# A minibinder interface on a putative tRNA/rRNA methyltransferase

The target is a putative tRNA/rRNA methyltransferase from Methylobacteriaceae, or possibly one domain of it: MAGLVGLTNHDNVGGLFRNAAAFGADGVLLDPATCDPLYRKAIRVSAGAALTVPFARLDAEAMLGFAHANALVPLAFSPRGDDVLAELPPLPRTLLLLGTEGPGLSHGLMARIRTVRIPMAAGFDSLNVATAGALALHHLAMQRPSCGHATIRGNCPAPAAGRD

The starting design is a minibinder of 75 residues: GLPPSATPEQQRDIERFVRDFRRFVRLFRLLGVPREEIIRQAKAFFKAMFDVPDDDDSNPNMLYAVSLVRRRNGL

Predicted complex (target, then binder):
């Protein structure tokens, strides 16, 4: 799952929904400050994913409560994250939190959960949030070499069916 | 049953909406959302998807689609 915190740009939200659909995320949680994914521009950018990927409104503190109650490992993307995305061990189920530092992903929130970064070329420390979300969602999806249950829909291509 | 004015395309669109909304019902239940609010959300999503005015609570295709959501999800 993905959790969007303080994302006010419809292009980024629409792009993140498109990424969620593309990489088989089970749903999206949005805090009250994140813009409406059903706004027509967001729907168009998402390629319709905002109508098919389930979503609900929940503040960031309640997102952590939800993750705990449902055995999801919360991860926060941060340019200064403690762990490197590419070096993460396979995680069974995750809630990937994406947002702006400060009004979105507060320091207090990030201090309580695992933080993850995408290393960049020296002297560069900025990546568009929808792009970062795509890289992280793709990596987390690909870390599951088999679902263990090949009949589970949407998140793990069967080798024979998913050849192309 | 189906609204008398529903076209075959509208029928297919309604079935797709109802099928896809099952994922939303599952998420809302995990969040503890009451059934009345789930139904309100189903109406809101239908209106957004099919360009029904926000104050139109009597659209026949919407009422039919929402009744299917309720039946198929035990709401």
């Amino acid at each position: 799952m993905a959790g969007l915190v303080g994302l006010t740009n419809h292009d980024n939200v629409g792009g993140l929904f498109r990424n969620a659909a593309a990489f088989g995320a089970d749903g999206v949680l949005l805090d009250p400050a994140t813009c409406d994914p059903l706004y027509r521009k967001a729907i168009r950018v998402s390629a319709g994913a905002a109508l098919t990927v389930p979503f609900a409104r929940l503040d960031a503190e309640a997102m952590l409560g939800f993750a705990h109650a449902n055995a999801l490992v919360p991860l926060a993307f941060s340019p200064r994250g403690d762990d490197v995305l590419a070096e993460l061990p396979p995680l069974p189920r995750t809630l990937l939190l994406l947002g702006t530092e400060g009004p979105g992903l507060s320091h207090g929130l990030m201090a309580r959960i695992r933080t993850v970064r995408i290393p960049m070329a020296a002297g560069f420390d900025s990546l568009n949030v929808a792009t970062a979300g795509a890289l992280a969602l793709h990596h987390l999806a690909m870390q599951r070499p088999s679902c263990g249950h090949a009949t589970i829909r949407g998140n793990c291509p069967a080798p024979a069916a998913g050849r192309d | 049953g189906l609204p008398p004015s529903a076209t075959p395309e509208q029928q297919r669109d309604i079935e797709r909406f109802v099928r896809d909304f099952r994922r939303f019902v599952r998420l809302f239940r995990l969040l503890g959302v009451p059934r009345e609010e789930i139904i309100r959300q189903a109406k809101a999503f239908f209106k957004a998807m099919f360009d029904v005015p926000d104050d139109d609570d009597s659209n026949p295709n919407m009422l039919y689609a929402v009744s299917l959501v309720r039946r198929r999800n035990g709401l």

The site is largely hydrophobic. Target residues L51 to L58 run from a helix through a loop into a strand, flanked by F66 on a helix and L38 on a loop. The binder's helix 1 lies along this stretch and reaches F66, while its helix 2 covers target L38, L51 and F55.

All structures and binding effects described here are computational predictions, not measurements. Each variant is made from, and compared with, the parent, meaning the best design up to that point.

## Helix 1 along the target strand

The substitution L31V shortens a helix 1 leucine that rests against target L58 and F66. The modelled interface improves greatly, and V31 is carried forward. The valine keeps both contacts and, in this model, adds target A56. A side chain that branches close to the backbone probably fits this surface better than leucine does.

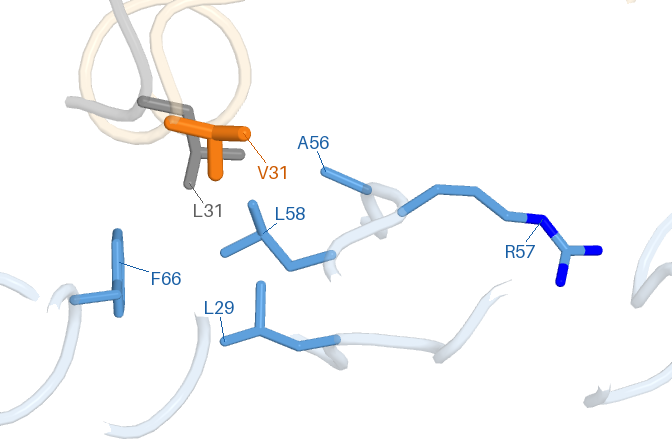
L31V, with the old side chain in gray, the new one in orange, and target residues including A56, L58 and F66 in blue. Only one of the repeated predictions is pictured each time, with dashes for its possible hydrogen bonds; only those that persist from model to model count as bonds in the text.

L27A and L30K together replace two helix 1 leucines. L27 lies across target P54, F55, A56 and F66, while L30 touches only F66. The predicted effect is strongly negative, and the parent stands. The binder can no longer be placed with confidence, so there are no new contacts to read. Losing the broad hydrophobic coverage of L27 is a plausible cause, although the pair does not separate the two substitutions.

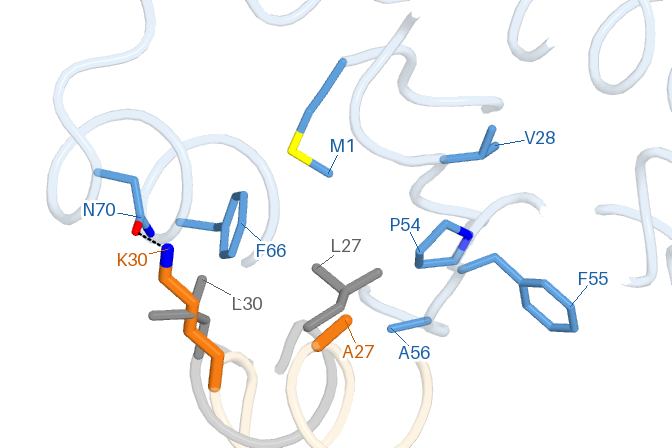
L27A and L30K, shown with target residues including P54, F55, A56 and F66.

F24M with L27P alters the same L27 and the phenylalanine one turn earlier, whose ring spans the target from L51 to F55. This variant is predicted to be highly deleterious and is set aside. Again, no reliable bound arrangement emerges. Proline lacks the backbone NH needed for helical hydrogen bonding and may distort helix 1, but the methionine could also contribute.

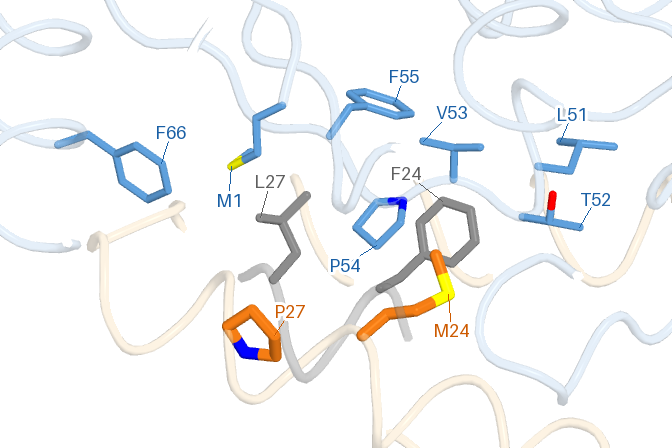
F24M and L27P, shown with the target stretch from L51 to F55 and with F66.

F24I changes only that ring over target L51 to F55. The variant is predicted to bind far more weakly, so F24 stays. Isoleucine retains contact with target P54 alone. Its shorter, branched side chain apparently cannot reach the rest of the stretch, and it has no polar group with which to compensate.

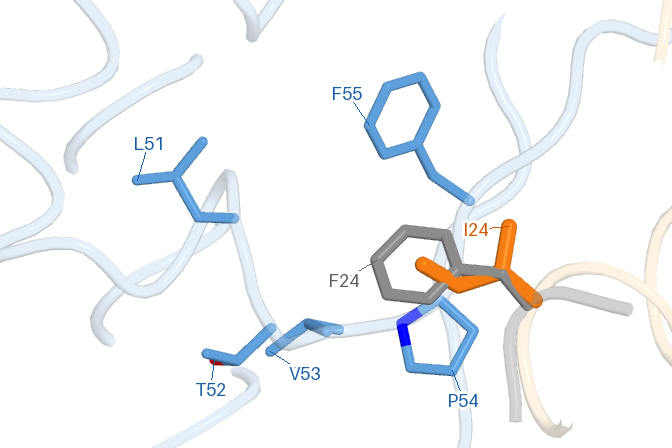
F24I beside target L51, T52, V53, P54 and F55.

## Helix 2 and the surface around target L38

On helix 2, F45H replaces a phenylalanine that contacts target L38, L51 and F55. The predicted effect is positive, and H45 becomes part of the parent. Histidine stays against L38 and F55 and lets go of L51. No new contact accounts for the gain, though a smaller side chain may sit more comfortably in this space.

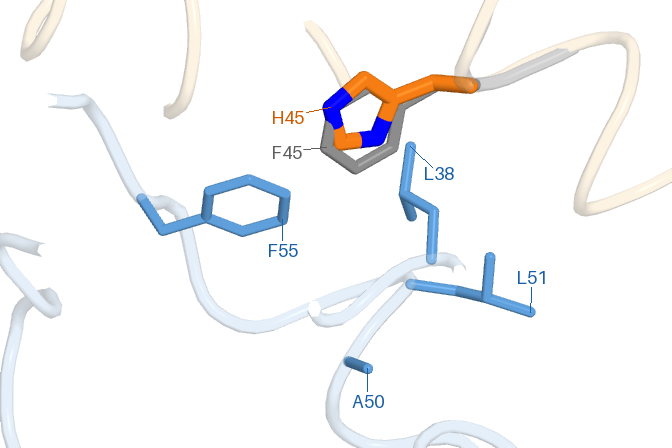
F45H among target L38, A50, L51 and F55.

A44R and M49R introduce two arginines into helix 2, where A44 only grazes target L38 and M49 leans on target L51. The variant is predicted to bind more tightly, and both substitutions are kept. R44 forms a salt bridge with target D36 and lies against L38, while R49 preserves the L51 contact. Arginine can cover a hydrophobic residue with its stem and pair with an acid at its tip. That makes R44 the likelier source of the gain, but neither substitution is tested alone.

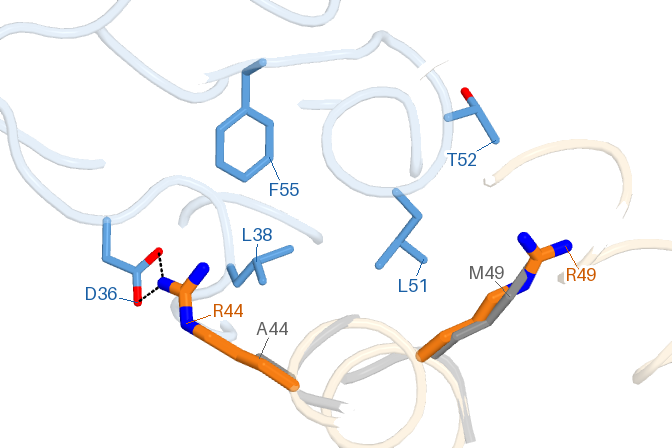
A44R and M49R with target residues including D36, L38 and L51.

## The target's loops and their backbone

F24H is paired with R44M, changing both the ring that covers target L51 to F55 and the arginine that engages target D36 and L38. The modelled interface deteriorates, and neither is adopted. H24 makes a hydrogen bond to the backbone of target V53, but its packing shrinks to P54. M44 has no salt bridge and hardly reaches L38. Either loss could explain the result.

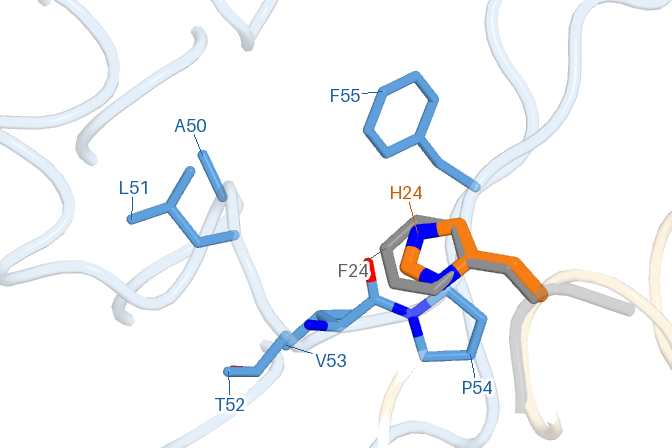
F24H against the target segment from A50 to F55.

D20I replaces a helix 1 aspartate that sits just within reach of target T52. The substitution is predicted to be neutral, and the parent keeps D20. Isoleucine does settle against T52, but this contact is probably too peripheral to matter much.

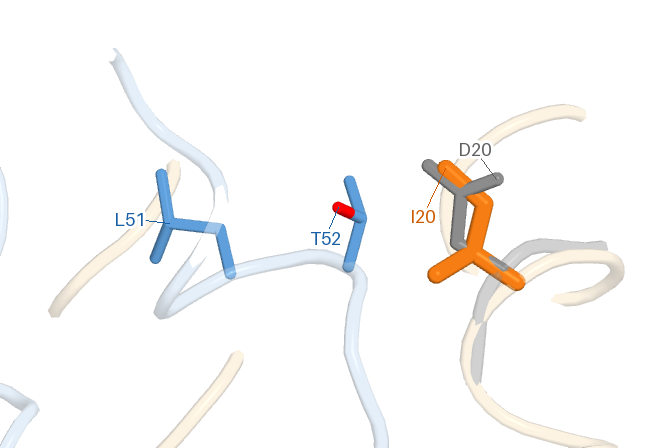
D20I next to target L51 and T52.

R23L and F24Y change adjacent residues of helix 1. R23 donates a hydrogen bond to the backbone of target T52 and touches P54, while F24 covers L51 to F55. The pair is predicted to be deleterious and is dropped. L23 keeps P54 but loses the hydrogen bond. Y24 retains most of the ring's packing and bonds to the backbone of target A50 and V53. The new bonds may not repay the cost of burying a hydroxyl, or the loss of the arginine may outweigh them.

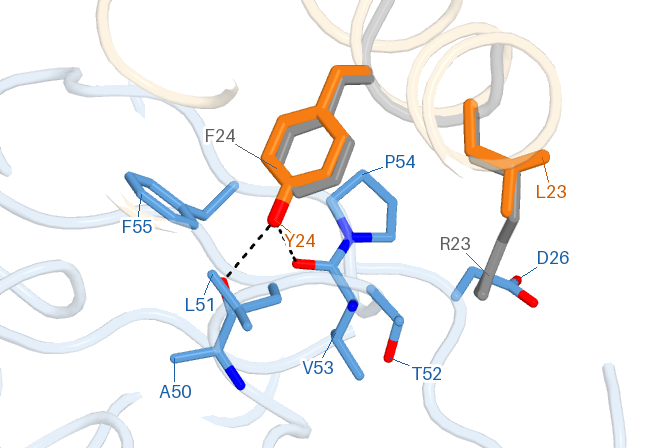
R23L and F24Y with target D26 and the segment from A50 to F55.

## The patch formed by target A56, L58 and F66

F28Y and L30F enlarge two helix 1 residues, of which F28 rests on target A56 and L30 on target F66. Predicted binding is weaker, leaving the parent unchanged. Y28 still meets A56, whereas F30 only brushes F66 and N70. The rigid ring at position 30 may fit less well than leucine, although a cost from the new hydroxyl at position 28 cannot be excluded.

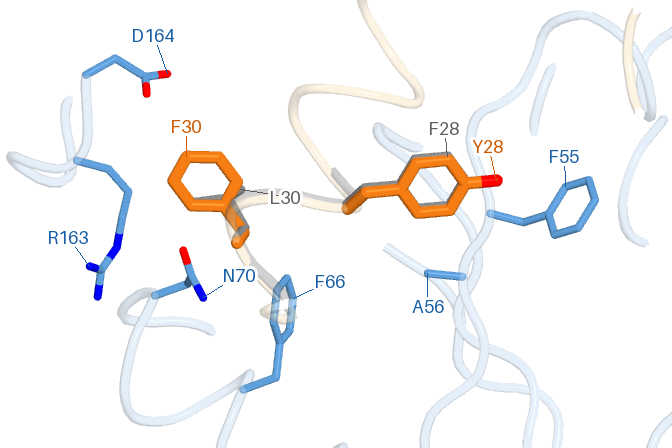
F28Y and L30F with target residues including A56, F66 and N70.

V31N comes with R44Y. In the parent, V31 touches target L58 and F66, and R44 pairs with target D36 while covering L38. The predicted effect is negative, so both parent residues remain. N31 has the same neighbours as valine but puts a polar amide against hydrophobic side chains. Y44 keeps L38 and trades the salt bridge for a hydrogen bond to D36. Both look like poorer chemical matches, and their shares of the loss are unknown.

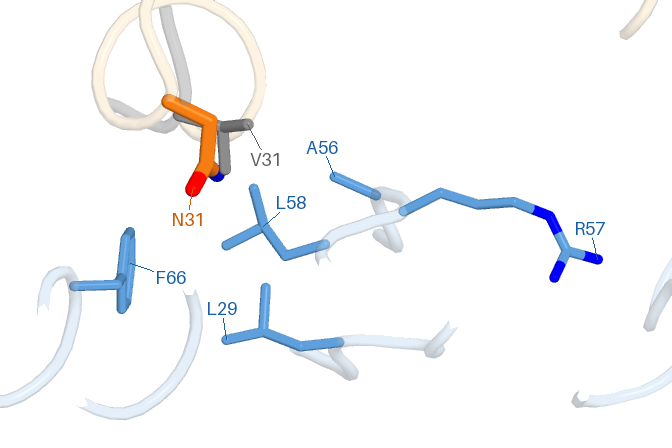
V31N near target L29, A56, R57, L58 and F66.

F28A removes the ring whose only target partner is A56. The modelled interface deteriorates, and F28 is retained. Alanine makes no lasting contact with the target, and binder V31 picks up A56 without making good the loss. The bulk of F28 appears to be useful, perhaps because it shields the strand from solvent.

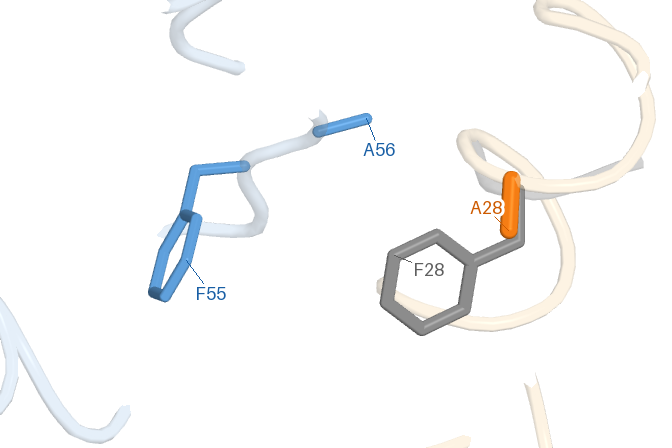
F28A beside target F55 and A56.

## The two flanks, at target L38 and F66

H45V puts a small aliphatic residue in place of the histidine lying against target L38 and F55. Predicted binding is essentially unchanged, and the parent keeps H45. Valine touches target L51 instead of those two residues. This suggests that position 45 needs neither a ring nor a polar group.

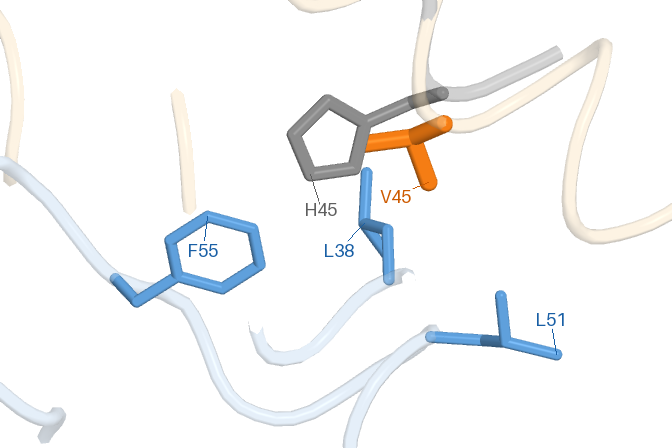
H45V with target L38, L51 and F55.

H45Y exchanges the same histidine, on target L38 and F55, for a larger ring. The modelled interface deteriorates sharply, and the variant is discarded. Tyrosine keeps both contacts, but binder F24 loses its contact with target F55. The extra length probably crowds this region and disturbs the seating of helix 1.

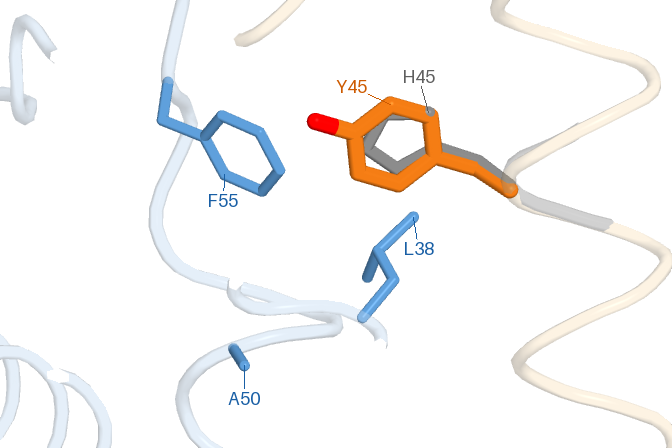
H45Y, with the old binder laid onto the new pose, beside target L38, A50 and F55.

On the other flank, L30R replaces the leucine that touches target F66. The predicted effect is neutral, so L30 stays. Arginine maintains the F66 contact and adds a hydrogen bond to target N70, but it also comes close to the positive charge of target R93. These effects may cancel. Tolerance of a charge here also points to L27A as the likelier problem in the earlier pairing with L30K.

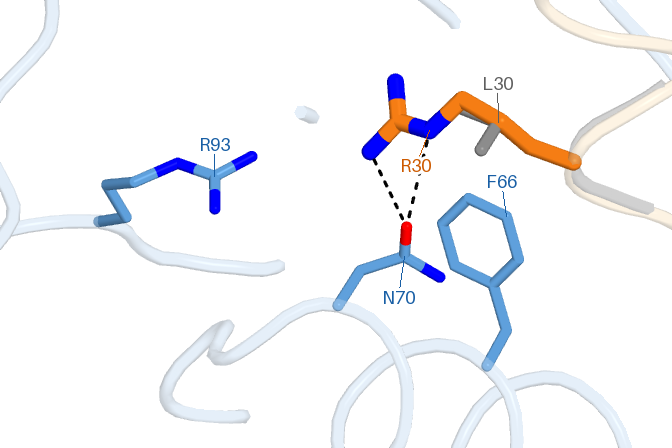
L30R with target F66, N70 and R93.

H45W brings the largest aromatic side chain to the histidine's place on target L38 and F55. The variant is predicted to bind much more weakly and is not kept. Tryptophan contacts target L38, L51 and F55, while binder F24 loses both L51 and F55. As with tyrosine, bulk on helix 2 seems to come at the expense of packing by helix 1.

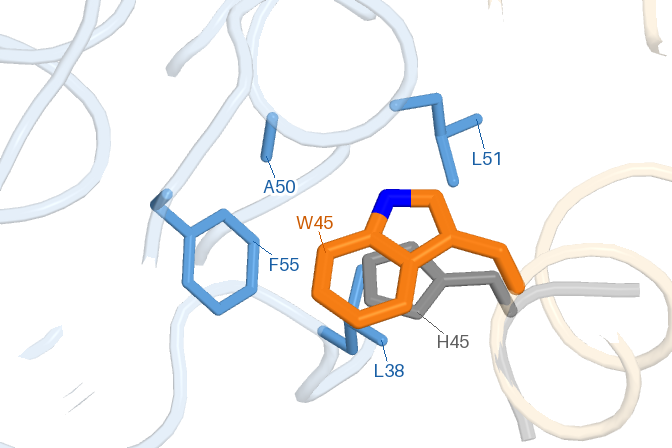
H45W among target L38, A50, L51 and F55.

V31I adds one carbon to the valine that sits against target L58 and F66. The modelled interface holds steady, and V31 remains in the parent. Isoleucine meets the same two residues. Because it has the size of leucine but branches at the beta carbon as valine does, shape probably matters more here than volume.

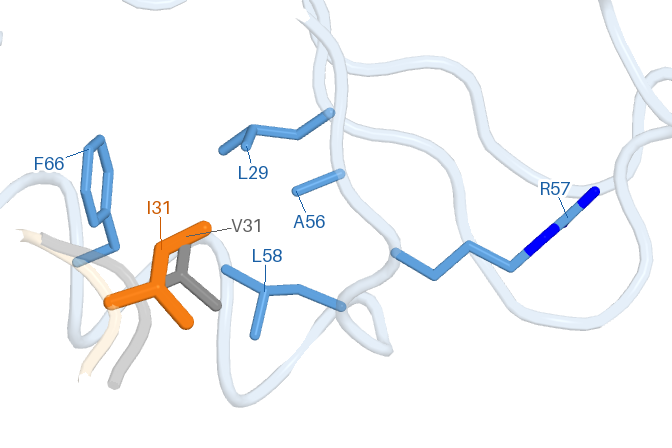
V31I near target residues including A56, L58 and F66.

## Helix 1 around target P54

R23K replaces the arginine that bonds to the backbone of target T52 and lies against P54. It is predicted to be neutral and is not carried forward. Lysine keeps the P54 contact without the hydrogen bond, which suggests that this bond contributes little when a long, basic side chain is still present.

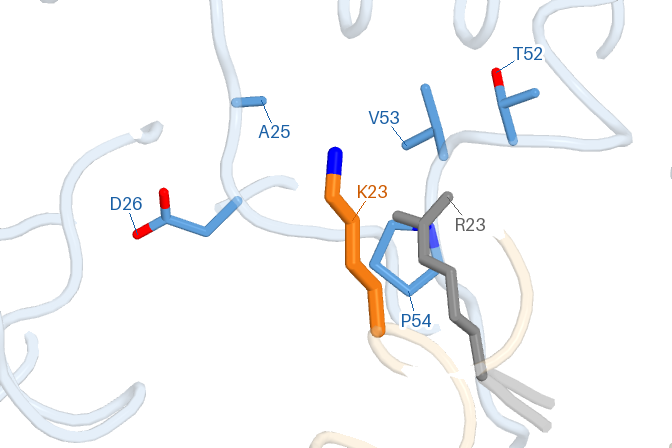
R23K with target A25, D26, T52, V53 and P54.

F24Q puts a polar amide where the ring spans target L51 to F55. The variant is predicted to bind about as tightly as the parent, which keeps F24. Glutamine touches target P54 and forms a hydrogen bond to the backbone of F55. Elsewhere, binder V31 gains target A56, and binder R23 loses its bond to T52. The new backbone bond may make up for the lost packing, an option that isoleucine lacks at this position.

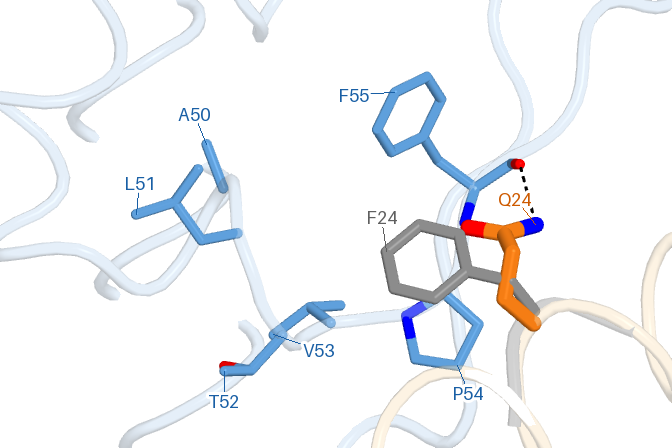
F24Q against the target segment from A50 to F55.

## The interface as a whole

The best design overall carries L31V, A44R, F45H and M49R: GLPPSATPEQQRDIERFVRDFRRFVRLFRLVGVPREEIIRQAKRHFKARFDVPDDDDSNPNMLYAVSLVRRRNGL

It is predicted to bind far more tightly than the starting design, and its interface is modelled with confidence.

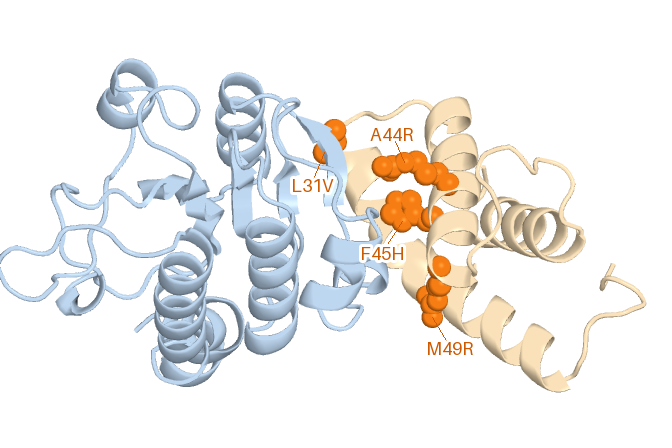
The whole final complex, with the target in pale blue, the binder in pale orange and the side chains that differ from the start as orange spheres.

The predictions favor a mostly hydrophobic face on helix 1, with binder positions 24, 27, 28 and 31 covering the target from L51 to L58 and reaching F66. Position 24 does well with phenylalanine, or about equally with a glutamine that bonds to the target backbone. Leucine is the safe choice at 27, although its replacements appear only in pairs. Phenylalanine is preferred to alanine at 28, and beta-branched valine or isoleucine to leucine at 31. The edges are more permissive, accepting isoleucine at 20, lysine at 23 and arginine at 30 without predicted gain.

On helix 2, the predictions favor a modest side chain at 45, either histidine or valine. They also favor the arginine pair at 44 and 49, with R44 reaching across target L38 to D36 and R49 resting on target L51. The clearest things to avoid are tyrosine or tryptophan at 45 and isoleucine at 24. On the less direct evidence of paired substitutions, the predictions also disfavor alanine or proline at 27, asparagine at 31 and loss of the positive charge at 44.